User: The target is an eCIS core domain-containing protein from Sphingomonadales, possibly a single domain of it. Its site is mostly helical, with loops and a short strand, and the binder is an antibody Fv.

Target sequence: MSAHSNHMRSLTPGEIALCRGVFPDALPYEDVRLCDGPAVNDLAERAFHNRNTAITLRRTIYFRVRYCRDFAHAGDEARRLFLHEMTHVWQWRTLGVPRFLLRYGRELAGCRLDAAAMYRYEGDPRPFSRCRLEAQAEMVGDYQRPSLRPLIAPRLQGTGLYGL

Starting Fv: VH: QVQLVQSGAEVKKPGASVKVSCKASGYFFLFDIFNWVRQATGQGLEWMGGMLPFVGVTGYAQKFQGRVTMTTNTAISTAYMELSSLRSEDTAVYYCVREPFPGFGSRGPGPFDPWGQGTLVTVSS VL: QSVLTQPPSASGTPGQRVTISCSGSSSNIGRNDVSWYQQLPGTAPKLLIYSNDYRASGVPDRFSGSKSGTSASLAIGGLQSEDEADYYCAASDSGPDPRRVFGGGTRLTVL

Backbone model:
């Protein structure tokens, strides 16, 4: 019981500041929780069973690996992962639970159940809002990589993401 | 923890159909993809397709398109694979496998875990 | 003919390190994670390695995986007699016909 809660924390002030520079909407940053490791909830345990890195359920981000105590002071790859998952927090809030789940399922079906295809945005002409949920999160995270910003910035125009 | 228990061995004639069941014990997560993989005797593994129960959508390997149907009954935590127009080369062990929830982080699908015990389907000529 | 290429056999003596290769292409291993499965005689395959280099729950740390470019490798250190099995690599193939692909399998013999 208490062992599961020992790994949960709130966002740091730096992490909140980082996210405020990215997301246009007011997010409930005080309610976001980060969990280092498995098993703070039965659904997360089922989702993590032999899975690689992270899953976001509403306002809680569970990291199996690559957890950082403060992502604001981490390298580009760690910040990319953190912002990818925070994009899911934003998507869960914007769509609500039923629409998020239905959209995710339909997008996976459209990829013929190839989950890897869900993440690709290069070569996809759709506006950001019409991109798959994982592709949206990849673009927001990949913007942390300076070499990818010129490719991604046009896709974010008009979204308010990163002030664009 | 999660176990997949499949229906028993089947012997069929060419041209018939077979329907293999796969019951999940422990839990049944609507976003897991239930895949089917077959293995002819002394041969490697061949993916047939998968099914996402939440929206009832399937993805079949092109080789089996038109002959395979994958369904679920979520009320009893059971997945099904039906293969029609059976031929002798369809003789194989048929496995159901769970692909865990895709995750919202790093790229890539989940691995196949767990596997059912397998169902031998013999198509006698 | 499997999409992913593995040597059909490998061998070693107890205590040795054995490596099994898996060669693919840009549409599969080049952009997607690799998993490895062990199949003991008469049983269903079991997951060993996922996401290129993470061990499944309960798998000894003498099993390790790696990936470079379009190739992957399974290494088994401290070889034991119970490691005698068939080993398969797998990945998603995100080409024009998306699917899941396996290697042809490697029969490991412990001498």
């Amino acid at each position: 019981m208490s062992a599961h809660s020992n790994h949960m924390r709130s966002l740091t002030p730096g992490e909140i500041a980082l996210c405020r520079g990215v997301f246009p909407d007011a997010l409930p940053y005080e309610d976001v929780r980060l969990c280092d490791g498995p098993a703070v909830n039965d659904l997360a345990e089922r989702a993590f069973h032999n899975r690689n890195t992270a899953i976001t359920l509403r306002r809680t981000i569970y990291f199996r690996v690559r957890y950082c105590r403060d992502f604001a002071h981490a390298g580009d790859e760690a910040r990319r992962l953190f912002l990818h998952e925070m994009t899911h927090v934003w998507q869960w809030r914007t769509l609500g639970v039923p629409r998020f789940l239905l959209r995710y399922g339909r997008e996976l079906a459209g990829c013929r159940l190839d989950a890897a295809a869900m993440y690709r945005y290069e070569g996809d002409p759709r506006p950001f809002s019409r991109c798959r949920l994982e592709a949206q999160a990849e673009m927001v995270g990949d913007y942390q990589r300076p070499s990818l910003r010129p490719l991604i910035a046009p896709r974010l125009q008009g979204t308010g993401l990163y002030g664009l | 923890q999660v176990q997949l228990v499949q229906s028993g061995a089947e012997v069929k004639k060419p041209g018939a159909s077979v329907k293999v069941s796969c019951k999940a014990s422990g839990y049944f997560f609507l976003f897991d993809i239930f895949n089917w993989v077959r293995q002819a005797t002394g041969q490697g593994l061949e993916w047939m397709g998968g099914m996402l129960p939440f929206v009832g959508v399937t993805g079949y390997a092109q080789k089996f398109q038109g002959r395979v149907t994958m369904t679920t009954n979520t009320a009893i935590s059971t997945a099904y694979m039906e293969l029609s127009s059976l031929r002798s080369e369809d003789t194989a062990v048929y496995y159901c496998v769970r692909e865990p929830f895709p995750g919202f982080g790093s790229r890539g699908p989940g691995p196949f875990d767990p596997w059912g015990q397998g169902t031998l389907v013999t198509v006698s000529s | 003919q499997s999409v992913l290429t593995q040597p059909p056999s490998a061998s070693g003596t107890p205590g040795q390190r054995v490596t099994i290769s898996c060669s693919g292409s840009s549409s599969n291993i080049g952009r997607n994670d690799v998993s490895w499965y062990q199949q003991l005689p008469g049983t269903a395959p079991k997951l060993l390695i996922y996401s290129n280099d993470y061990r499944a729950s309960g798998v000894p740390d003498r099993f390790s995986g790696s990936k470079s470019g379009t190739s992957a490798s399974l290494a088994i250190g401290g070889l034991q007699s119970e490691d005698e099995a068939d080993y398969y690599c797998a990945a998603s193939d995100s080409g024009p016909d998306p699917r899941r692909v396996f290697g042809g399998g490697t029969r490991l013999t412990v001498l």

How do they meet?

Model: In the starting model, CDR-H3 sets VH F104 against target I55, W92, F100 and Y104, while CDR-L3 meets the target loop from R112 to D114. Numbering is sequential along each chain. All structures are computed, and each effect on binding is judged from a predicted interface, not measured.

User: What does the first trial, VH F29S in CDR-H1, do?

Model: Predicted affinity decreases. VH F29 has no consistent target contact, and the variant cannot be placed reliably, so contacts do not explain the loss. The ring may support its own loop.

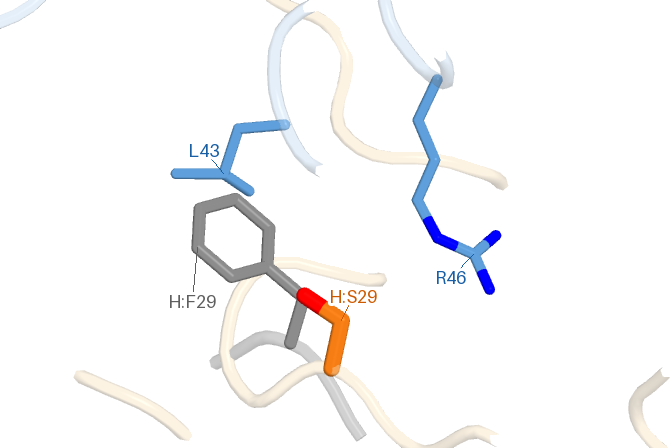
VH F29S near target L43 and R46, with the old side chain gray, the new one orange and target residues blue. Here and below, any dashes link polar atoms that lie close in one sampled model; the text follows the consensus of the predictions, so the two can differ.

User: What about VH F104D and G105R in CDR-H3, with framework swap VL Y50L?

Model: This is a poorer predicted binder, with no dependable pose. Beforehand, VH F104 touches hydrophobic residues, the VH G105 backbone hydrogen-bonds to target H84, and VL Y50 contacts target N50, R51 and R64. Aspartate probably suits a hydrophobic patch badly, but the swaps cannot be separated.

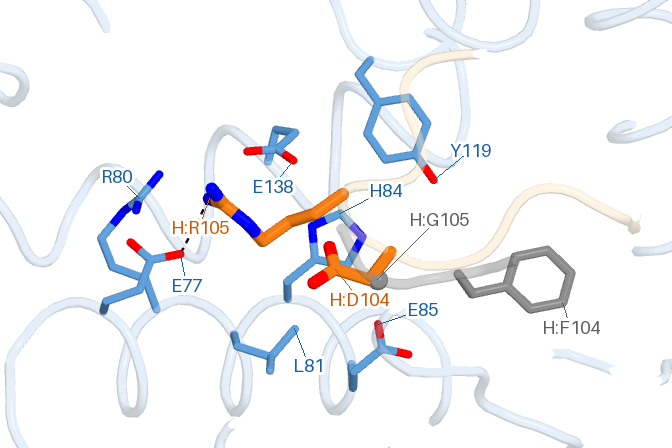
VH F104D and G105R with target residues including H84, E85 and Y119.

User: And VH R107K, in CDR-H3?

Model: Predicted affinity increases, making this the parent sequence for further swaps. Arginine has a salt bridge to target E138, a backbone hydrogen bond to target N52 and contact with target Y119; lysine keeps only the last. VH G105 gains a backbone hydrogen bond to target Y119, so the loop may settle more favorably.

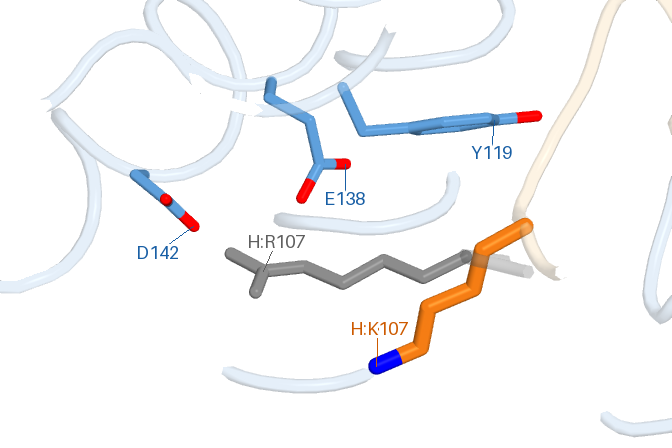
VH R107K with target Y119, E138 and D142.

User: How does VL R31I in CDR-L1 fare?

Model: Predicted affinity is essentially unchanged, and the parent sequence stays. Arginine sits near the like-charged target R120, whereas isoleucine rests against it. Removing that apparent repulsion brings no clear benefit.

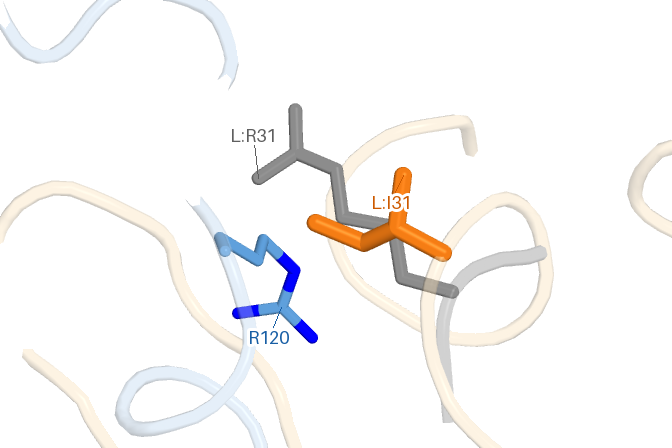
VL R31I beside target R120.

User: What happens with VL P98A in CDR-L3?

Model: The variant is predicted to bind more weakly. Proline lies against target D114, while alanine has no lasting contact, and VL S94 loses its hydrogen bond to that aspartate. Proline's rigid ring may help shape the loop.

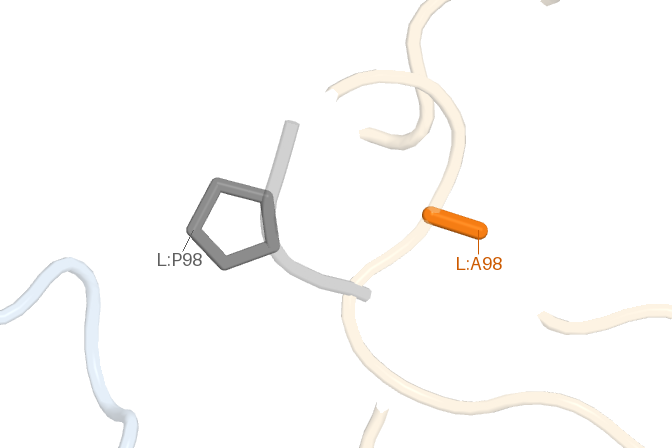
VL P98A, with the old binder overlaid on the new pose.

User: And its neighbor, VL R99S?

Model: The predicted effect is negative. Neither residue consistently touches the target, but backbone hydrogen bonds from VH F104 to target T56 and VH G105 to target H84 disappear. That suggests an indirect effect, which could depend on the surrounding sequence.

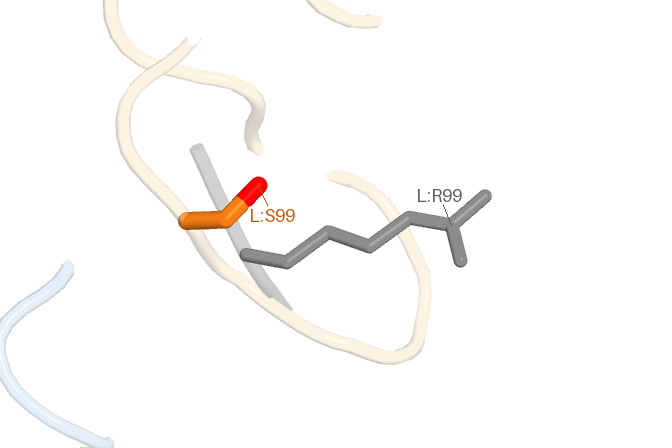
Close-up of VL R99S.

User: What if VH G108P in CDR-H3 comes with VL S94D and P98V in CDR-L3?

Model: Predicted affinity falls. The new VH proline adds contact with target Y119. However, VL S94D trades hydrogen bonds to target D114 and R120 for a backbone bond to target R112, and puts negative charge near target D114. VL P98V gives up target D114 and only grazes target R112. Repulsion is plausible, though not isolated.

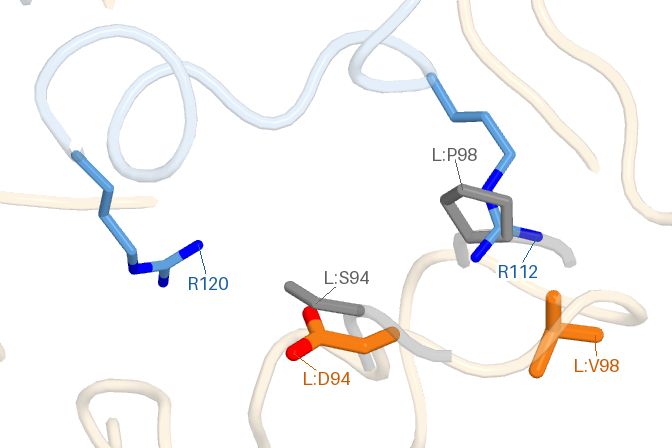
VL S94D and P98V near target R112 and R120, with the old binder overlaid on the new pose.

User: How about VH Y27L and F31Y in CDR-H1, plus VH F104T?

Model: Together they make a poorer predicted binder. VH Y27L loses target R46, while VH F31Y gains target L101. VH F104T exchanges broad hydrophobic packing and backbone pairing with target T56 for a hydrogen bond to target E85 and contact with target H88. Threonine may be too small to replace the ring, although the other swaps could contribute.

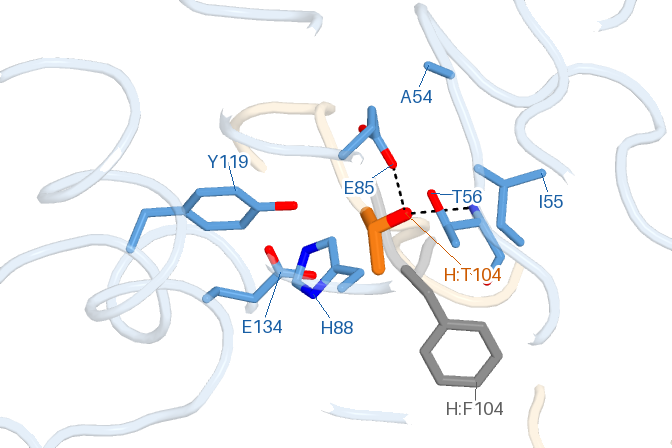
VH F104T with target residues including I55, T56, E85 and H88.

User: What does VL R100E in CDR-L3 do?

Model: Predicted affinity decreases sharply. Arginine hydrogen-bonds to the backbone of target L113, and the glutamate variant has no reliable pose. Glutamate cannot donate that bond and may be repelled by target D114.

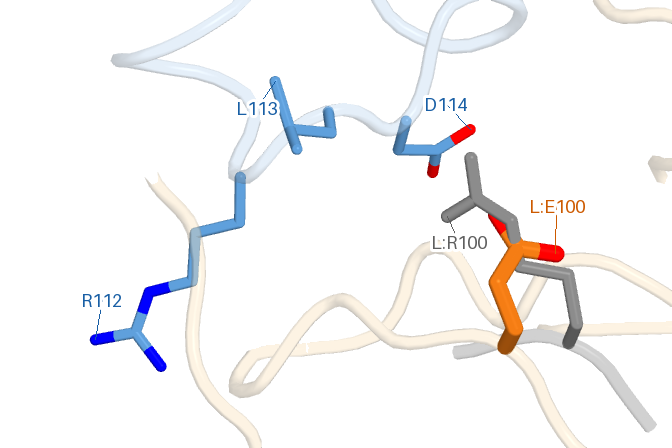
VL R100E with target R112, L113 and D114.

User: And VL S92H, in the same loop?

Model: Weaker binding is predicted. Serine makes no persistent contact here, and histidine only brushes target L113, D114 and A115. The ring may crowd the loop without adding useful packing.

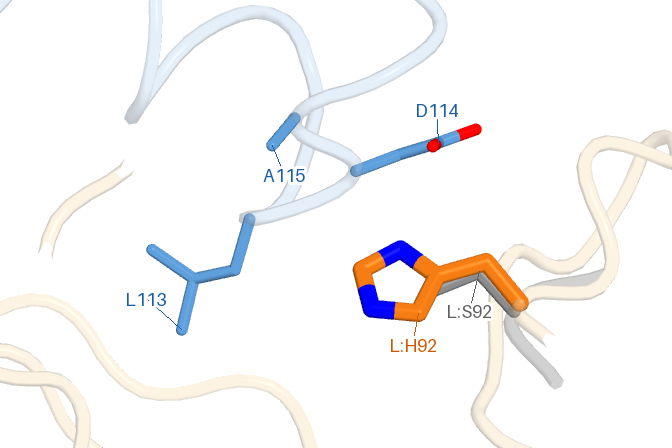
VL S92H with target L113, D114 and A115.

User: What comes of VH M51R in CDR-H2, VH P102S in CDR-H3 and VL Y50S?

Model: Their predicted effect is negative. VH position 51 skims target L113 either way, and VH P102S moves its contact from target A115 to A47. VL Y50S loses packing against target R51 and a hydrogen bond to target R64, a possible cause that this trial cannot single out.

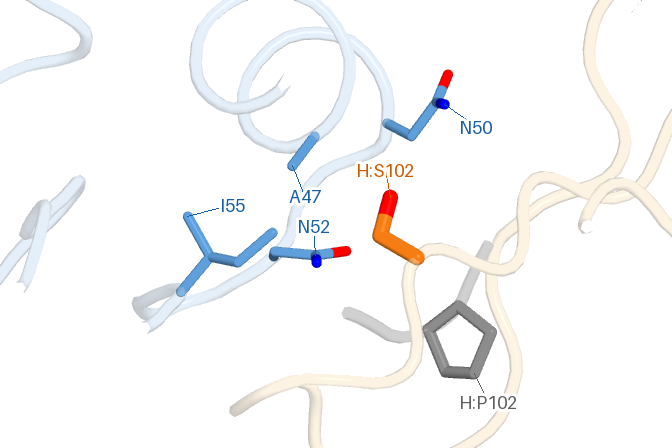
VH P102S near target A47, N50, N52 and I55, with the old binder overlaid on the new pose.

User: What comes of VH F31Y and P102S with VL Y54E in CDR-L2?

Model: This variant is predicted to bind more tightly and becomes the parent sequence. Where VH P102 touches target A115, serine touches target A47 and hydrogen-bonds to target N50 and N52. VH position 31 has no stable contact either way, and VL Y54E loses a glancing one with target V65. Serine plausibly suits those polar asparagines, but it also appears in the preceding poorer combination, so credit stays with the set.

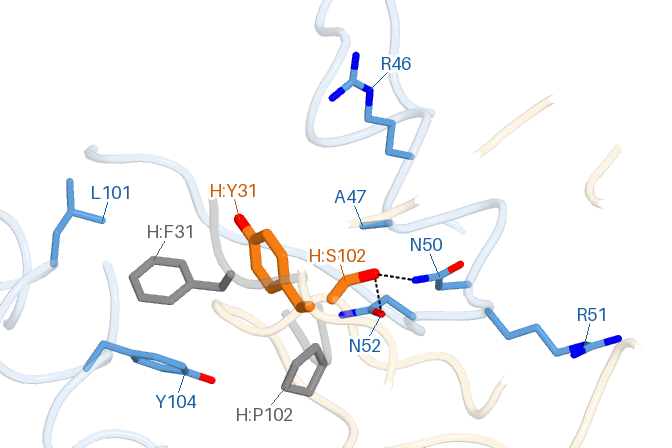
VH P102S and F31Y with target residues including A47, N50 and N52.

User: How does VH F101L in CDR-H3 do?

Model: Predicted affinity decreases. Phenylalanine spans target L108 and Y119, whereas leucine reaches only the former. Neighboring VH S102 also loses its hydrogen bond to target N50, so the larger ring may both fill space and position the loop.

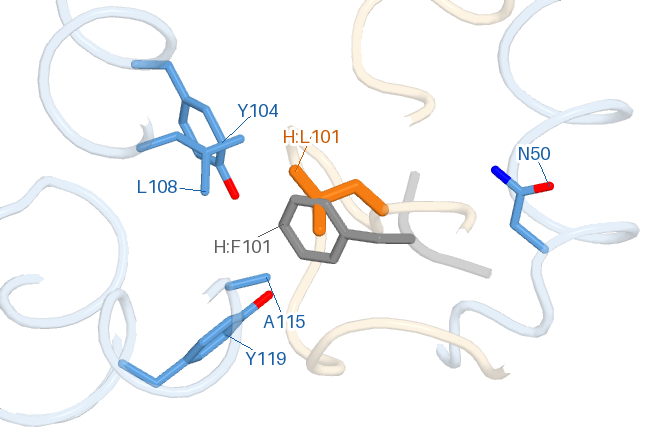
VH F101L with target residues including N50, L108 and Y119.

User: What does VL R99S do in this parent sequence?

Model: Here it gives a better predicted binder and is carried forward. Again neither residue holds a target contact, but the pose shifts. VH Y31 now meets target R46 and A47 and hydrogen-bonds to target N52, while VH L52 and V55 lose target L108 and G105, respectively. The reversal suggests that this swap acts indirectly and depends on those adopted in between.

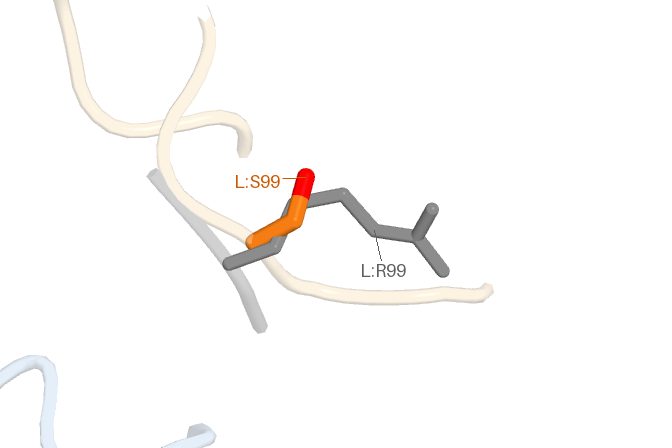
VL R99S, with the old binder superimposed on the new pose.

User: And VH F104P?

Model: The predicted effect is strongly negative, and no trustworthy pose emerges. Phenylalanine nestles against target I55, F100, L101 and Y104, while its backbone hydrogen-bonds to target T56, Y104 and E134. Proline lacks both the aromatic ring and the backbone NH, so it probably disrupts packing and bonding together.

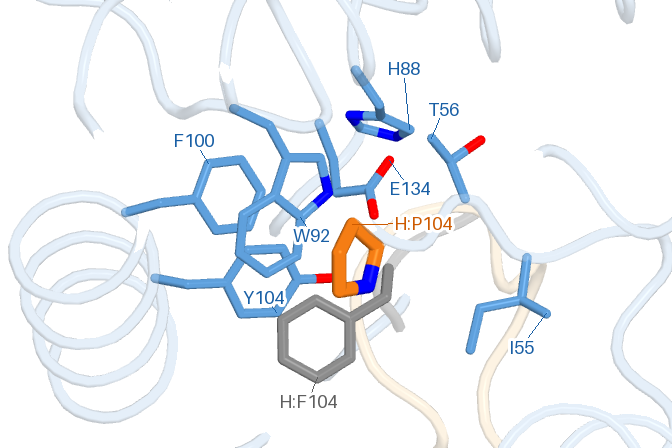
VH F104P with target residues including I55, T56, F100 and Y104.

User: Which design is best overall?

Model: It carries VH F31Y, P102S and R107K with VL Y54E and R99S. It is a far better predicted binder than the start, with moderate confidence in its modelled interface.

Final Fv: VH: QVQLVQSGAEVKKPGASVKVSCKASGYFFLYDIFNWVRQATGQGLEWMGGMLPFVGVTGYAQKFQGRVTMTTNTAISTAYMELSSLRSEDTAVYYCVREPFSGFGSKGPGPFDPWGQGTLVTVSS VL: QSVLTQPPSASGTPGQRVTISCSGSSSNIGRNDVSWYQQLPGTAPKLLIYSNDERASGVPDRFSGSKSGTSASLAIGGLQSEDEADYYCAASDSGPDPSRVFGGGTRLTVL

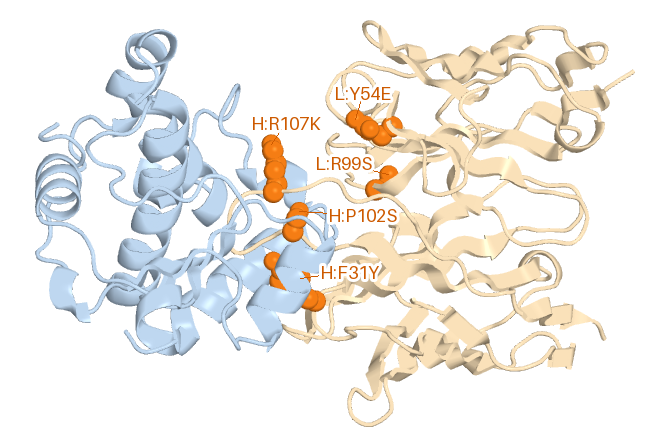
The final complex, with the target pale blue, the binder pale orange and changed side chains as orange spheres.

User: What does this target want from a binder?

Model: The predictions favor a CDR-H3 with aromatic side chains at VH 101, against target L108, and VH 104, against the hydrophobic patch around target I55 and F100. In the best model, small residues at VH 102, 103, 105 and 106 offer backbone hydrogen bonds, and VH Y31 reaches target N52. Lysine is preferred to arginine at VH 107.

In CDR-L3, they favor keeping VL P98 and R100 against the target loop around L113, where VL D97 pairs with target R112, and a small residue at VL 92. VL S99 helps only in the later sequence context.

They disfavor shrinking the CDR-H3 aromatics or VH F29, and especially proline at VH 104 or negative charge at VL 100, near target D114.